# Editing a minibinder against an Aeromonas LprI-like protein

The target is the lysozyme inhibitor LprI-like N-terminal domain-containing protein from Aeromonas.

Target sequence: MKRLSFALFFISLSVFSNTDRNCDISAPSTNLAACYESKSKQADAELNKTYNNLKSTLLSSGYDKQSKEKYWSQLVQSQRYWIKLRDAQCYARGAFFEDSSIAQLIEIKKCLMNITKERVFFLNNEIQFIHDLP

Starting binder sequence: DEDDPFNQFREETMKRVRLQDAKYYAKELIKIIEKYKNSGKEITEEELEQIIILIALIKKNLLQ

The predicted pose of the binder on its target:
């Protein structure tokens, strides 16, 4: 088997498995974009999981239906505003890069990943808040 | 789930973002091809690797 064929195999694995570690900022820009897209998707999946856990925690709590509905309605509204805020902040960073460039996309995706991870932390704190209620 | 109002909003946003991302990757792919065509040089191993990654990213974002 030629060494080139072995290298192509590693490249394919690198594209799909670049999700486990920090993205290598010295890598070629295309590889870096793939890494941050994967990391941003992972952060979005974690956000969705944590959001569902919060809903389940609330529903299983011993509080009355009206309190649960009011809390959840406001939490949902906060999530909608948060997505808009996150996207605005991250796309604003893109202003310093050529429009539609891979460098602009890398900066936007890195920002999306980081802010989404912060929101996961917030939602986990909400889960703990509900658990700690008298 | 599909009836959760935040999930509906999130899915709509993600669809728009995926198409936008695919356009970023397609533009970069075109830039590489035009550079190669205009230079008259053979494609390098590094350029081939970048093309393969870009095609995979376009496919992933359009088929998701």
């Amino acid at each position: 088997m030629k060494r080139l064929s072995f290298a192509l195999f590693f490249i394919s694995l690198s594209v799909f498995s670049n999700t486990d570690r920090n993205c290598d900022i010295s890598a070629p820009s295309t590889n870096l974009a793939a890494c941050y897209e994967s990391k941003s998707k992972q952060a979005d999946a974690e956000l969705n999981k944590t959001y569902n856990n919060l809903k389940s925690t609330l529903l299983s709590s011993g509080y009355d239906k009206q309190s649960k509905e009011k809390y959840w309605s406001q939490l949902v509204q906060s999530q909608r505003y948060w997505i808009k805020l996150r996207d605005a902040q991250c796309y604003a960073r893109g202003a310093f890069f050529e429009d539609s460039s891979i460098a602009q996309l890398i900066e936007i995706k890195k920002c999306l990943m980081n802010i989404t991870k912060e929101r996961v932390f917030f939602l986990n704190n909400e889960i703990q808040f509900i658990h700690d209620l008298p | 789930d599909e009836d959760d109002p935040f999930n509906q909003f999130r899915e709509e946003t993600m669809k728009r973002v995926r198409l936008q991302d695919a356009k970023y990757y397609a533009k970069e792919l075109i830039k590489i091809i035009e550079k190669y065509k205009n230079s008259g040089k053979e494609i390098t191993e590094e350029e081939l690797e970048q093309i393969i990654i870009l095609i995979a990213l376009i496919k992933k974002n359009l088929l998701q």

Every structure and binding outcome here comes from computation, not from experiment.

## Round 1: p.Phe6Asn/p.Glu49Asp/p.Gln50Phe/p.Leu57Lys

What happens on editing the binder's Phe6, which rests against target Tyr51, Gln79 and Ile83, along with its Glu49, Gln50 and Leu57, which touch target Ile11, Thr30 and Ala34 respectively?

The set is predicted to be tolerated, and the starting design remains the current lead. The binder shifts, and Asn6 keeps target Tyr51 and hydrogen-bonds to target Gln79, while the other edited residues disengage. New contacts elsewhere may offset the losses.

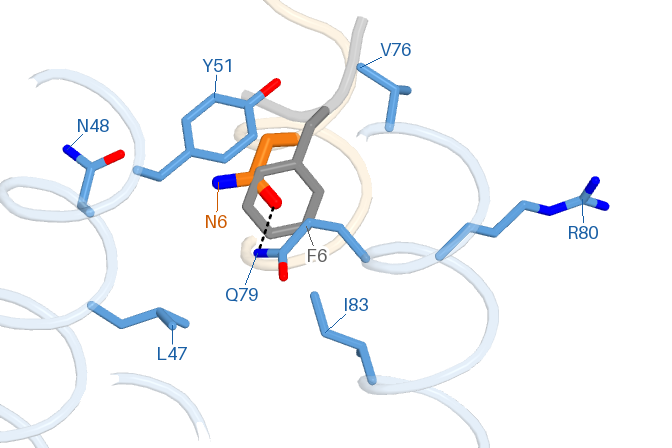
The p.Phe6Asn site, with the old side chain gray, the new one orange and target residues, including Tyr51, Gln79 and Ile83, blue. Dashes in these pictures mark polar contacts in a single prediction; a bond that most other predictions lack is treated as absent in the text.

## Round 2: p.Thr13Ser/p.Glu49Lys

Binder Thr13 grazes target Ile83 and Asp87, and binder Glu49 touches target Ile11. How do serine and lysine compare?

The pair is predicted to be tolerated but is not kept. Ser13 makes the same faint contacts, and Lys49 leaves target Ile11, suggesting that this contact matters little.

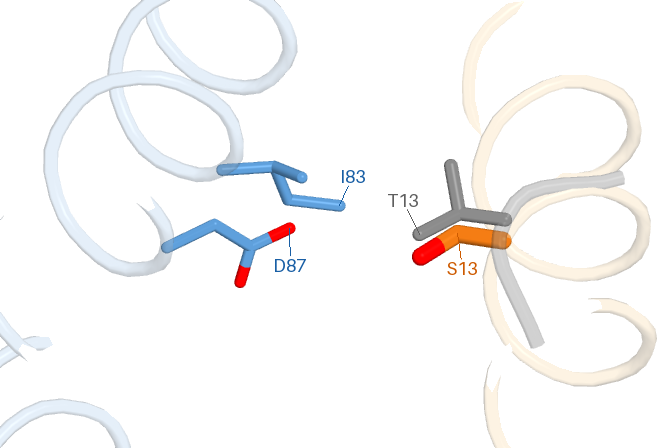
The p.Thr13Ser site with target Ile83 and Asp87.

## Round 3: p.Ile52Met/p.Leu57Asp

What if binder Ile52, against target Leu8, becomes methionine, and binder Leu57, against target Ala34, becomes aspartate?

This is predicted to be damaging. Met52 has no stable partner, and Asp57 sits near target Glu37. Lost packing and repulsion between negative charges could both contribute.

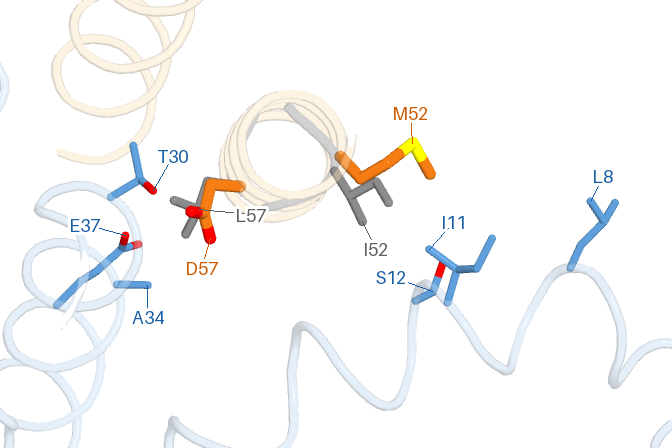
The p.Ile52Met/p.Leu57Asp sites with target Leu8, Ala34 and Glu37.

## Round 4: p.Asp4Ser/p.Glu11Arg/p.Tyr24Phe/p.Lys60Glu

Binder Asp4 engages target Tyr51 and Lys55, while binder Tyr24 covers target Ser100, Ser101, Gln104 and Leu105. What follows from editing them alongside the binder's unengaged Glu11 and its Lys60, near target Lys41?

The combination is predicted to be severely damaging. The binder cannot be placed reliably, so contacts cannot explain the loss.

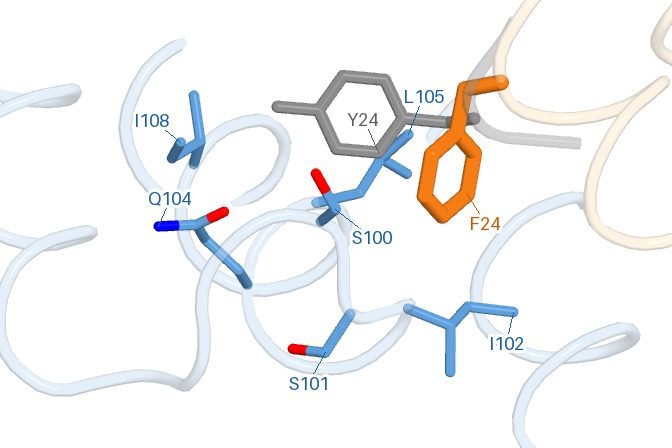
The p.Tyr24Phe site with target Ser100, Gln104 and Leu105.

## Round 5: p.Leu54Pro/p.Leu57Ala

How do proline and alanine fare where binder Leu54 and Leu57 meet target Thr30 and Ala34?

Together they are predicted to be damaging, leaving the binding arrangement uncertain. Proline may disturb the binder's second helix, and alanine offers less packing surface.

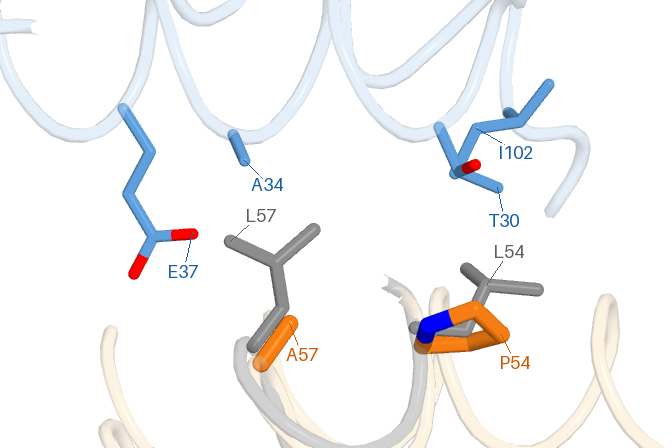
The p.Leu54Pro/p.Leu57Ala sites with target Thr30 and Ala34.

## Round 6: p.Asn7Thr/p.Thr13Ser/p.Glu49Lys/p.Asn61Ala

What if the round 2 edits return with changes to binder Asn7, which brushes target Asn48, Tyr51 and Asn52, and binder Asn61, which hydrogen-bonds to target Glu37?

The result is predicted to be damaging, with no dependable placement. Since the round 2 pair is tolerated, Thr7 or Ala61 may be responsible; alanine's side chain cannot hydrogen-bond.

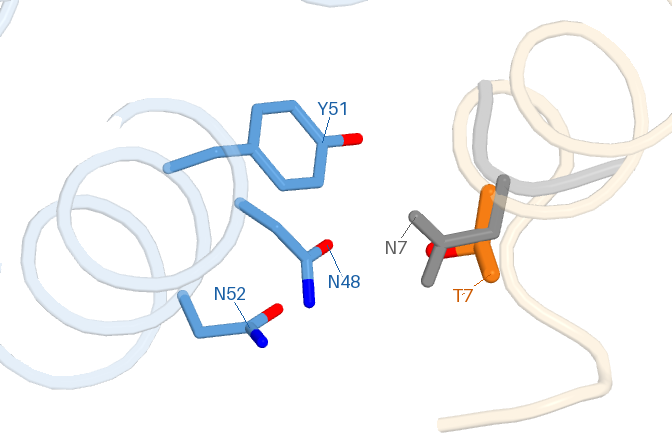
The p.Asn7Thr site with target Asn48, Tyr51 and Asn52.

## Round 7: p.Asn7Leu/p.Glu49Asp

What comes of swapping the binder's lightly engaged Asn7 for leucine and shortening its Glu49, beside target Ile11?

The edits are predicted to be tolerated, and the current lead stands. Leu7 settles against target Asn48 and Tyr51, but Asp49 disengages and binder Phe6, Phe9 and Arg10 lose some packing, perhaps cancelling the gain.

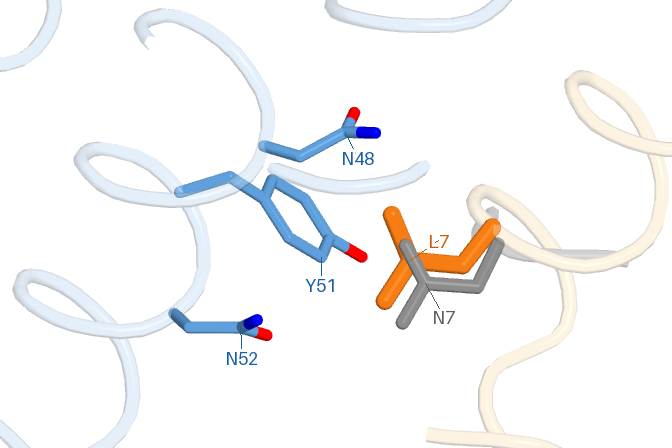
The p.Asn7Leu site with target Asn48, Tyr51 and Asn52.

## Round 8: p.Asn7Lys/p.Ile53Ser

Binder Asn7 skims target Asn48, and binder Ile53 lies against target Ile11 and Thr30. What do lysine and serine do there?

They are predicted to be damaging as a pair. No trustworthy arrangement emerges, though small, polar serine plausibly gives up useful hydrophobic packing.

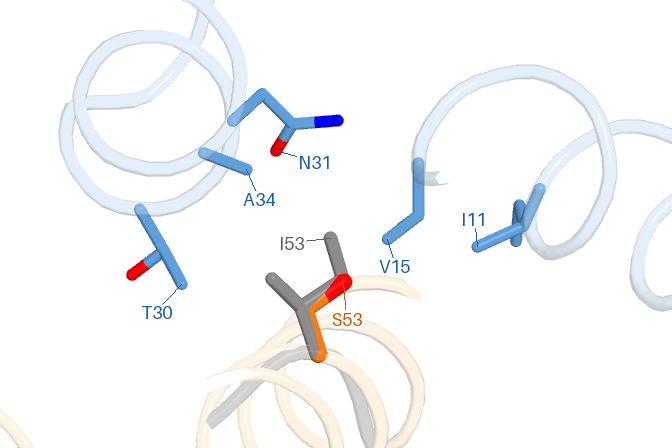
The p.Ile53Ser site, with the variant overlaid on the earlier pose, beside target Ile11 and Thr30.

## Round 9: p.Thr13Ser/p.Ile53Leu

How about serine for binder Thr13, just reaching target Ile83 and Asp87, with leucine for binder Ile53, against target Ile11 and Thr30?

This pair is predicted to be advantageous and joins the current lead. Leu53 keeps target Thr30 and trades target Ile11 for Asn31, while Ser13 now also grazes target Arg86. Leucine's different branching may fit better, though neither edit is tested alone.

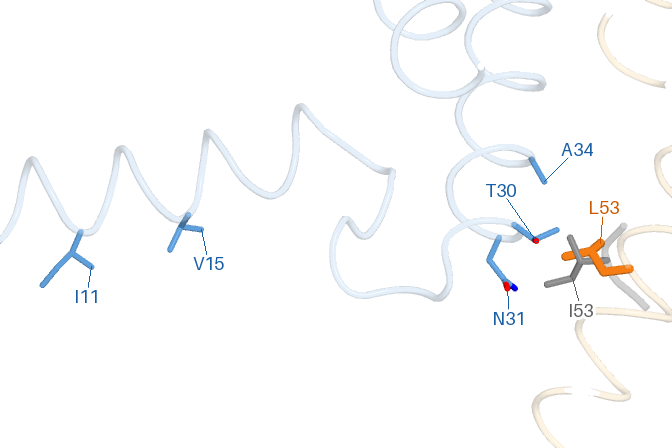
The p.Ile53Leu site with target Ile11, Thr30 and Asn31.

## Round 10: p.Phe6Ser/p.Tyr25Lys/p.Glu28Met/p.Leu53Glu

The binder's Phe6 meets target Tyr51, its Tyr25 hydrogen-bonds to target Glu37, its Glu28 touches target Ile102, and its Leu53 touches target Thr30. What if all are replaced?

The change is predicted to be strongly damaging, and the binder's position becomes unclear. Removing aromatic and hydrophobic surface across the interface is a likely cause.

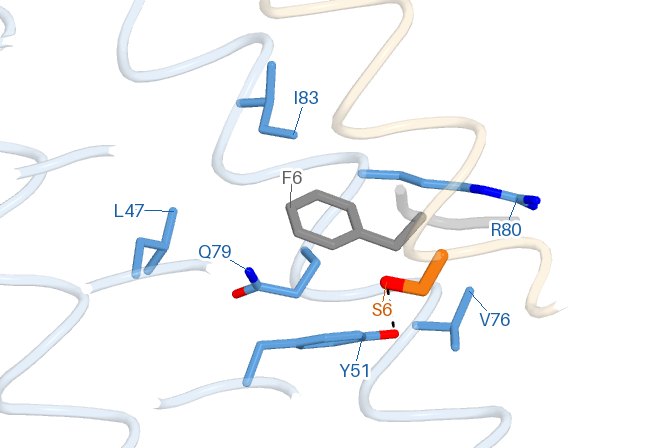
The p.Phe6Ser site with target Tyr51, Gln79 and Ile83.

## Round 11: p.Val17Ile/p.Tyr24Phe

What happens when binder Val17, faintly touching target Tyr91 and Lys109, grows, and binder Tyr24, hydrogen-bonded to target Gln104, becomes phenylalanine?

The pair is predicted to be tolerated and is not adopted. Ile17 brushes more of the target, while Phe24 loses the hydrogen bond but keeps most packing, suggesting that the ring matters more than the hydroxyl.

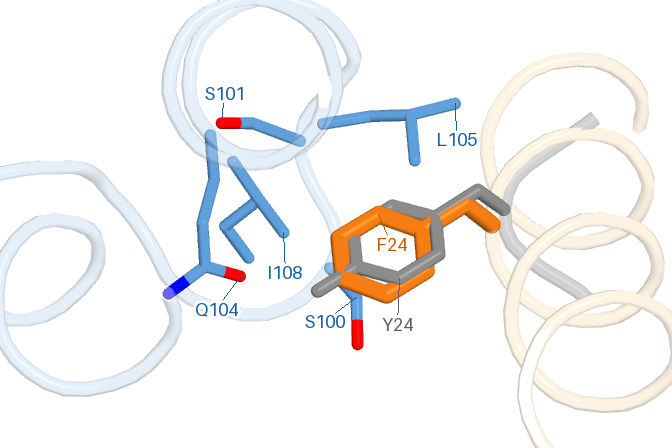
The p.Tyr24Phe site with target Ser100, Gln104 and Leu105.

## Round 12: p.Phe6Trp/p.Asp21Thr

Binder Phe6 contacts target Tyr51, Gln79 and Ile83, and binder Asp21 forms a salt bridge with target Lys109 near target Glu37. How do tryptophan and threonine compare?

Together they are predicted to be advantageous, and both carry forward. Trp6 additionally reaches target Leu47 and Trp82 and hydrogen-bonds to target Asn48. Thr21 touches target Leu105 and hydrogen-bonds to target Lys109, while binder Ser13 gains hydrogen bonds to target Arg86 and Asp87. Fuller packing and relief of charge repulsion may both help.

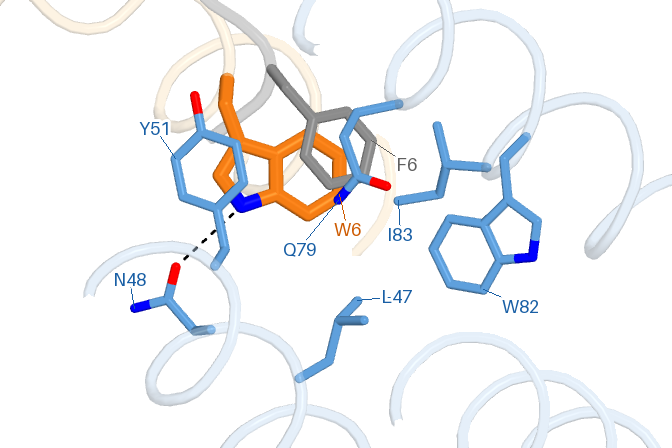
The p.Phe6Trp site, with the old binder overlaid on the new pose, beside target Leu47, Asn48 and Trp82.

## Round 13: p.Trp6Tyr/p.Arg10Gln/p.Val17Ile/p.Tyr24Phe

What if the round 11 edits accompany changes to binder Trp6, against target Leu47 and Trp82, and binder Arg10, against target Asn48?

The set is predicted to be damaging. Gln10 hydrogen-bonds to target Asn48, but Tyr6 no longer reaches target Leu47, Asn48 or Trp82, and Phe24 again drops its hydrogen bond. The smaller ring at position 6 may explain part of the decline.

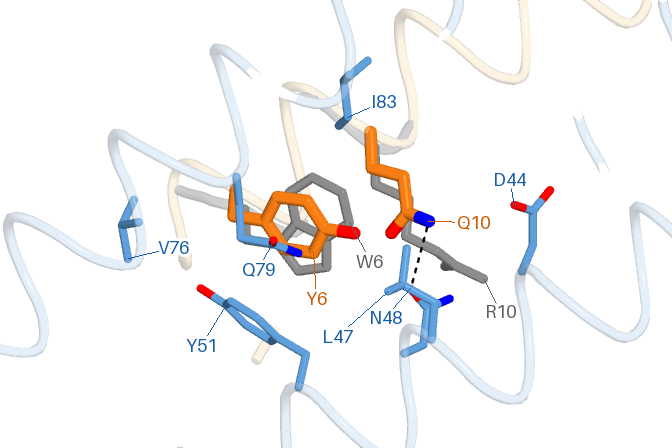
The p.Trp6Tyr/p.Arg10Gln sites with target Leu47, Asn48 and Tyr51.

## Round 14: p.Tyr24Phe/p.Asn61Gly

Binder Tyr24 and Asn61 hydrogen-bond to target Gln104 and Glu37 respectively. How do phenylalanine and glycine fare instead?

The exchange is predicted to be damaging. Both bonds disappear, and Gly61 disengages. Since Phe24 is tolerated in round 11, glycine, which also tends to destabilize helices, is the likelier cause.

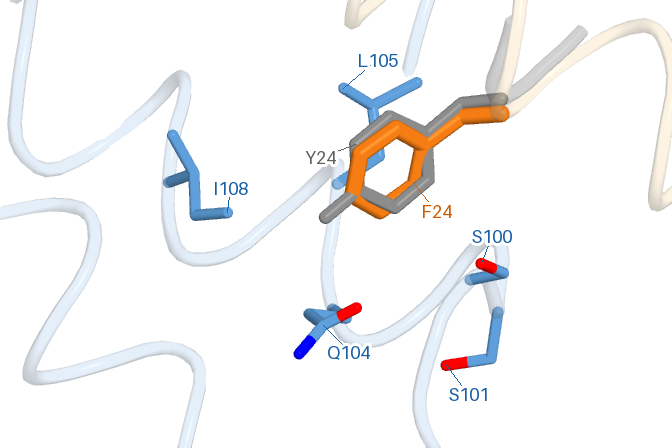
The p.Tyr24Phe site with target Ser101, Gln104 and Leu105.

## Round 15: p.Phe9Ile/p.Leu57Lys

What follows when binder Phe9, against target Arg80, becomes isoleucine, and binder Leu57, against target Ala34, becomes lysine?

This is predicted to be severely damaging. Ile9 retains target Arg80, but Lys57 disengages and the binder shifts, separating its Tyr24 from target Gln104. Lys57 also appears in the tolerated round 1, so Ile9 or the surrounding sequence probably matters.

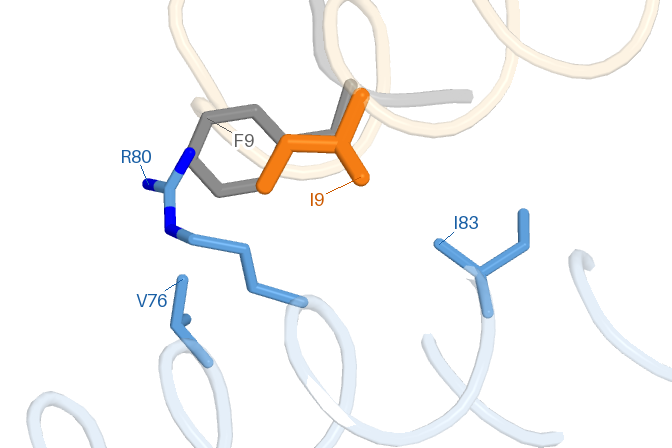
The p.Phe9Ile site with target Val76, Arg80 and Ile83.

## Round 16: p.Phe9Glu/p.Met14Ser/p.Val17Ile/p.Leu63Ser

The binder's Phe9 touches target Arg80, its Val17 grazes target Leu112, and its Met14 and Leu63 lack stable partners. What does editing them together do?

It is predicted to be advantageous, and the variant becomes the current lead. Glu9 forms salt bridges with target Arg80 and Lys84, and Ile17 nestles against target Leu112. The serines stay unengaged, and binder Asp4 loses its salt bridge. Charge pairing and closer packing plausibly share the gain.

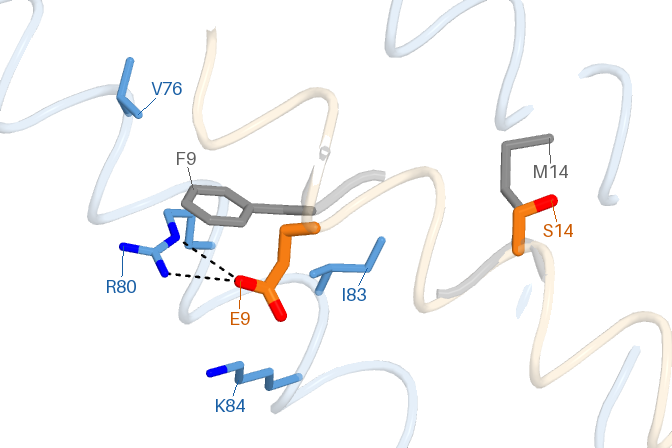
The p.Phe9Glu/p.Met14Ser sites with target Arg80 and Lys84.

## Round 17: p.Trp6Phe/p.Ile17Val/p.Thr21Asp/p.Leu53Ile

What is the effect of replacing binder Trp6, Ile17, Thr21 and Leu53, whose respective partners include target Trp82, Leu112, Lys109 and Asn31?

The set is predicted to be strongly damaging. Phe6 loses target Trp82 and Asn48, Val17 loses target Leu112, Ile53 loses target Asn31, and Asp21 again approaches target Glu37. These reversions seem to undo earlier gains, though their separate shares are unknown.

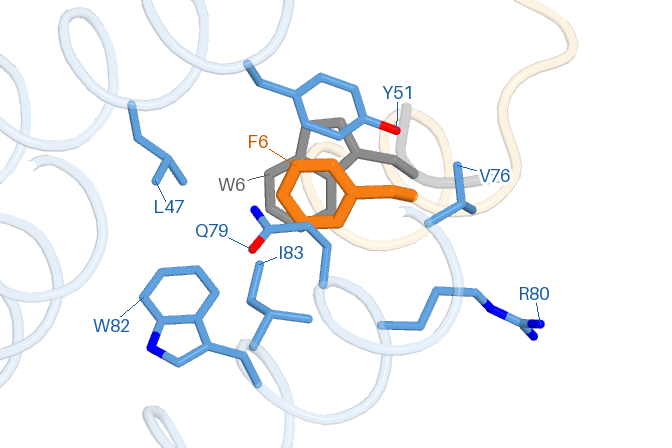
The p.Trp6Phe site with target Leu47, Tyr51 and Trp82.

## Round 18: p.Glu9Ile/p.Asn61Tyr

Binder Glu9 pairs with target Arg80 and Lys84, and binder Asn61 with target Glu37. What do isoleucine and tyrosine bring?

Jointly they are predicted to be highly damaging. Tyr61 keeps the hydrogen bond, whereas Ile9 touches target Arg80 without any salt bridge, and binder Trp6 loses its bond to target Asn48. Lost charge pairing is a likely contributor.

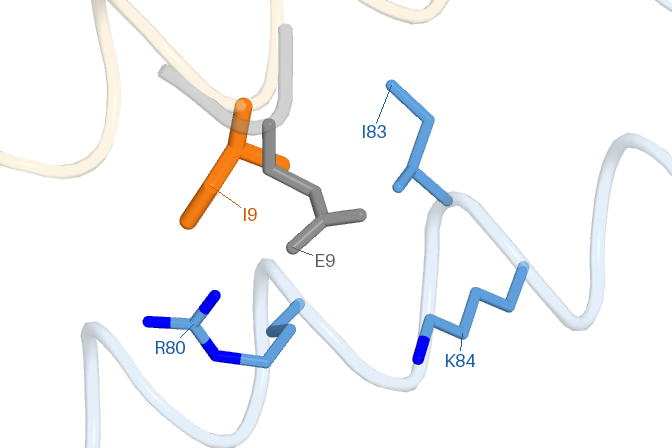
The p.Glu9Ile site with target Arg80, Ile83 and Lys84.

## Round 19: p.Tyr24Phe/p.Glu28Lys

What if binder Tyr24, bonded to target Gln104, becomes phenylalanine while binder Glu28, against target Ile102, reverses charge?

The pair is predicted to be tolerated, leaving the current lead unchanged. Phe24 loses the hydrogen bond, but both residues retain their packing, which seems to be their main contribution.

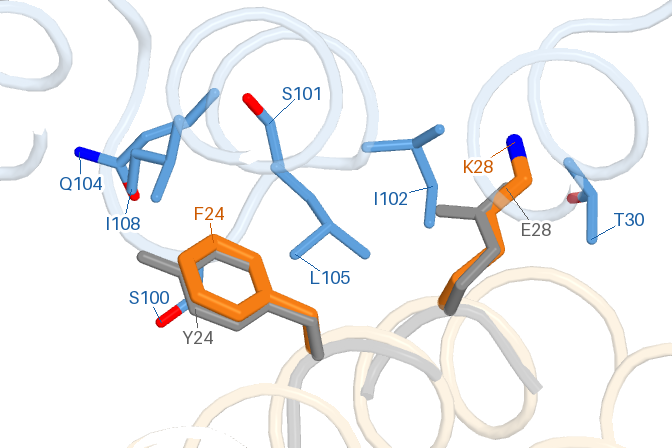
The p.Tyr24Phe/p.Glu28Lys sites with target Ile102, Gln104 and Leu105.

## What does this target want from a binder?

The best design carries p.Phe6Trp/p.Phe9Glu/p.Thr13Ser/p.Met14Ser/p.Val17Ile/p.Asp21Thr/p.Ile53Leu/p.Leu63Ser. It is predicted to be far better than the start, with a confidently modelled interface.

Final binder sequence: DEDDPWNQEREESSKRIRLQTAKYYAKELIKIIEKYKNSGKEITEEELEQIILLIALIKKNLSQ

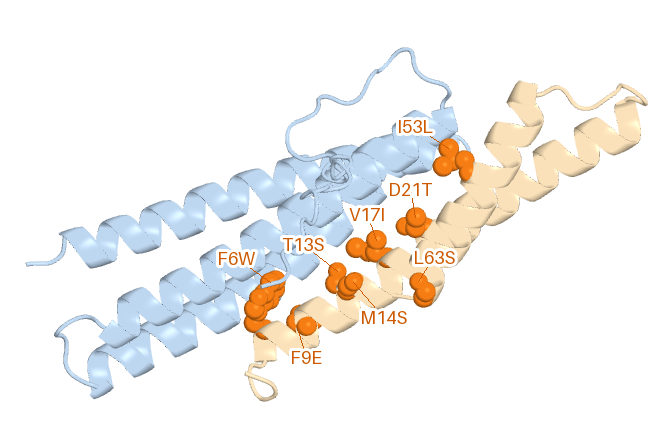
The final complex, with the target pale blue, the binder pale orange and side chains that differ from the start as orange spheres.

Because the edits come in groups, individual preferences are inferences. On the binder's first helix, the predictions favor tryptophan at 6 against target Leu47, Tyr51 and Trp82, and an acid at 9 facing target Arg80 and Lys84. They also favor a small polar residue at 13, isoleucine at 17 against target Leu112, neutral threonine at 21 beside target Lys109, and an aromatic ring at 24.

On the second helix, they favor leucines at 53, 54 and 57 along target Thr30, Asn31 and Ala34, and asparagine at 61 bonding to target Glu37. Binder positions 28 and 49 appear permissive.

The predictions disfavor designs with isoleucine at 9, acids at 21 or 57 near target Glu37, polar residues at 53, proline at 54, or alanine or glycine at 61.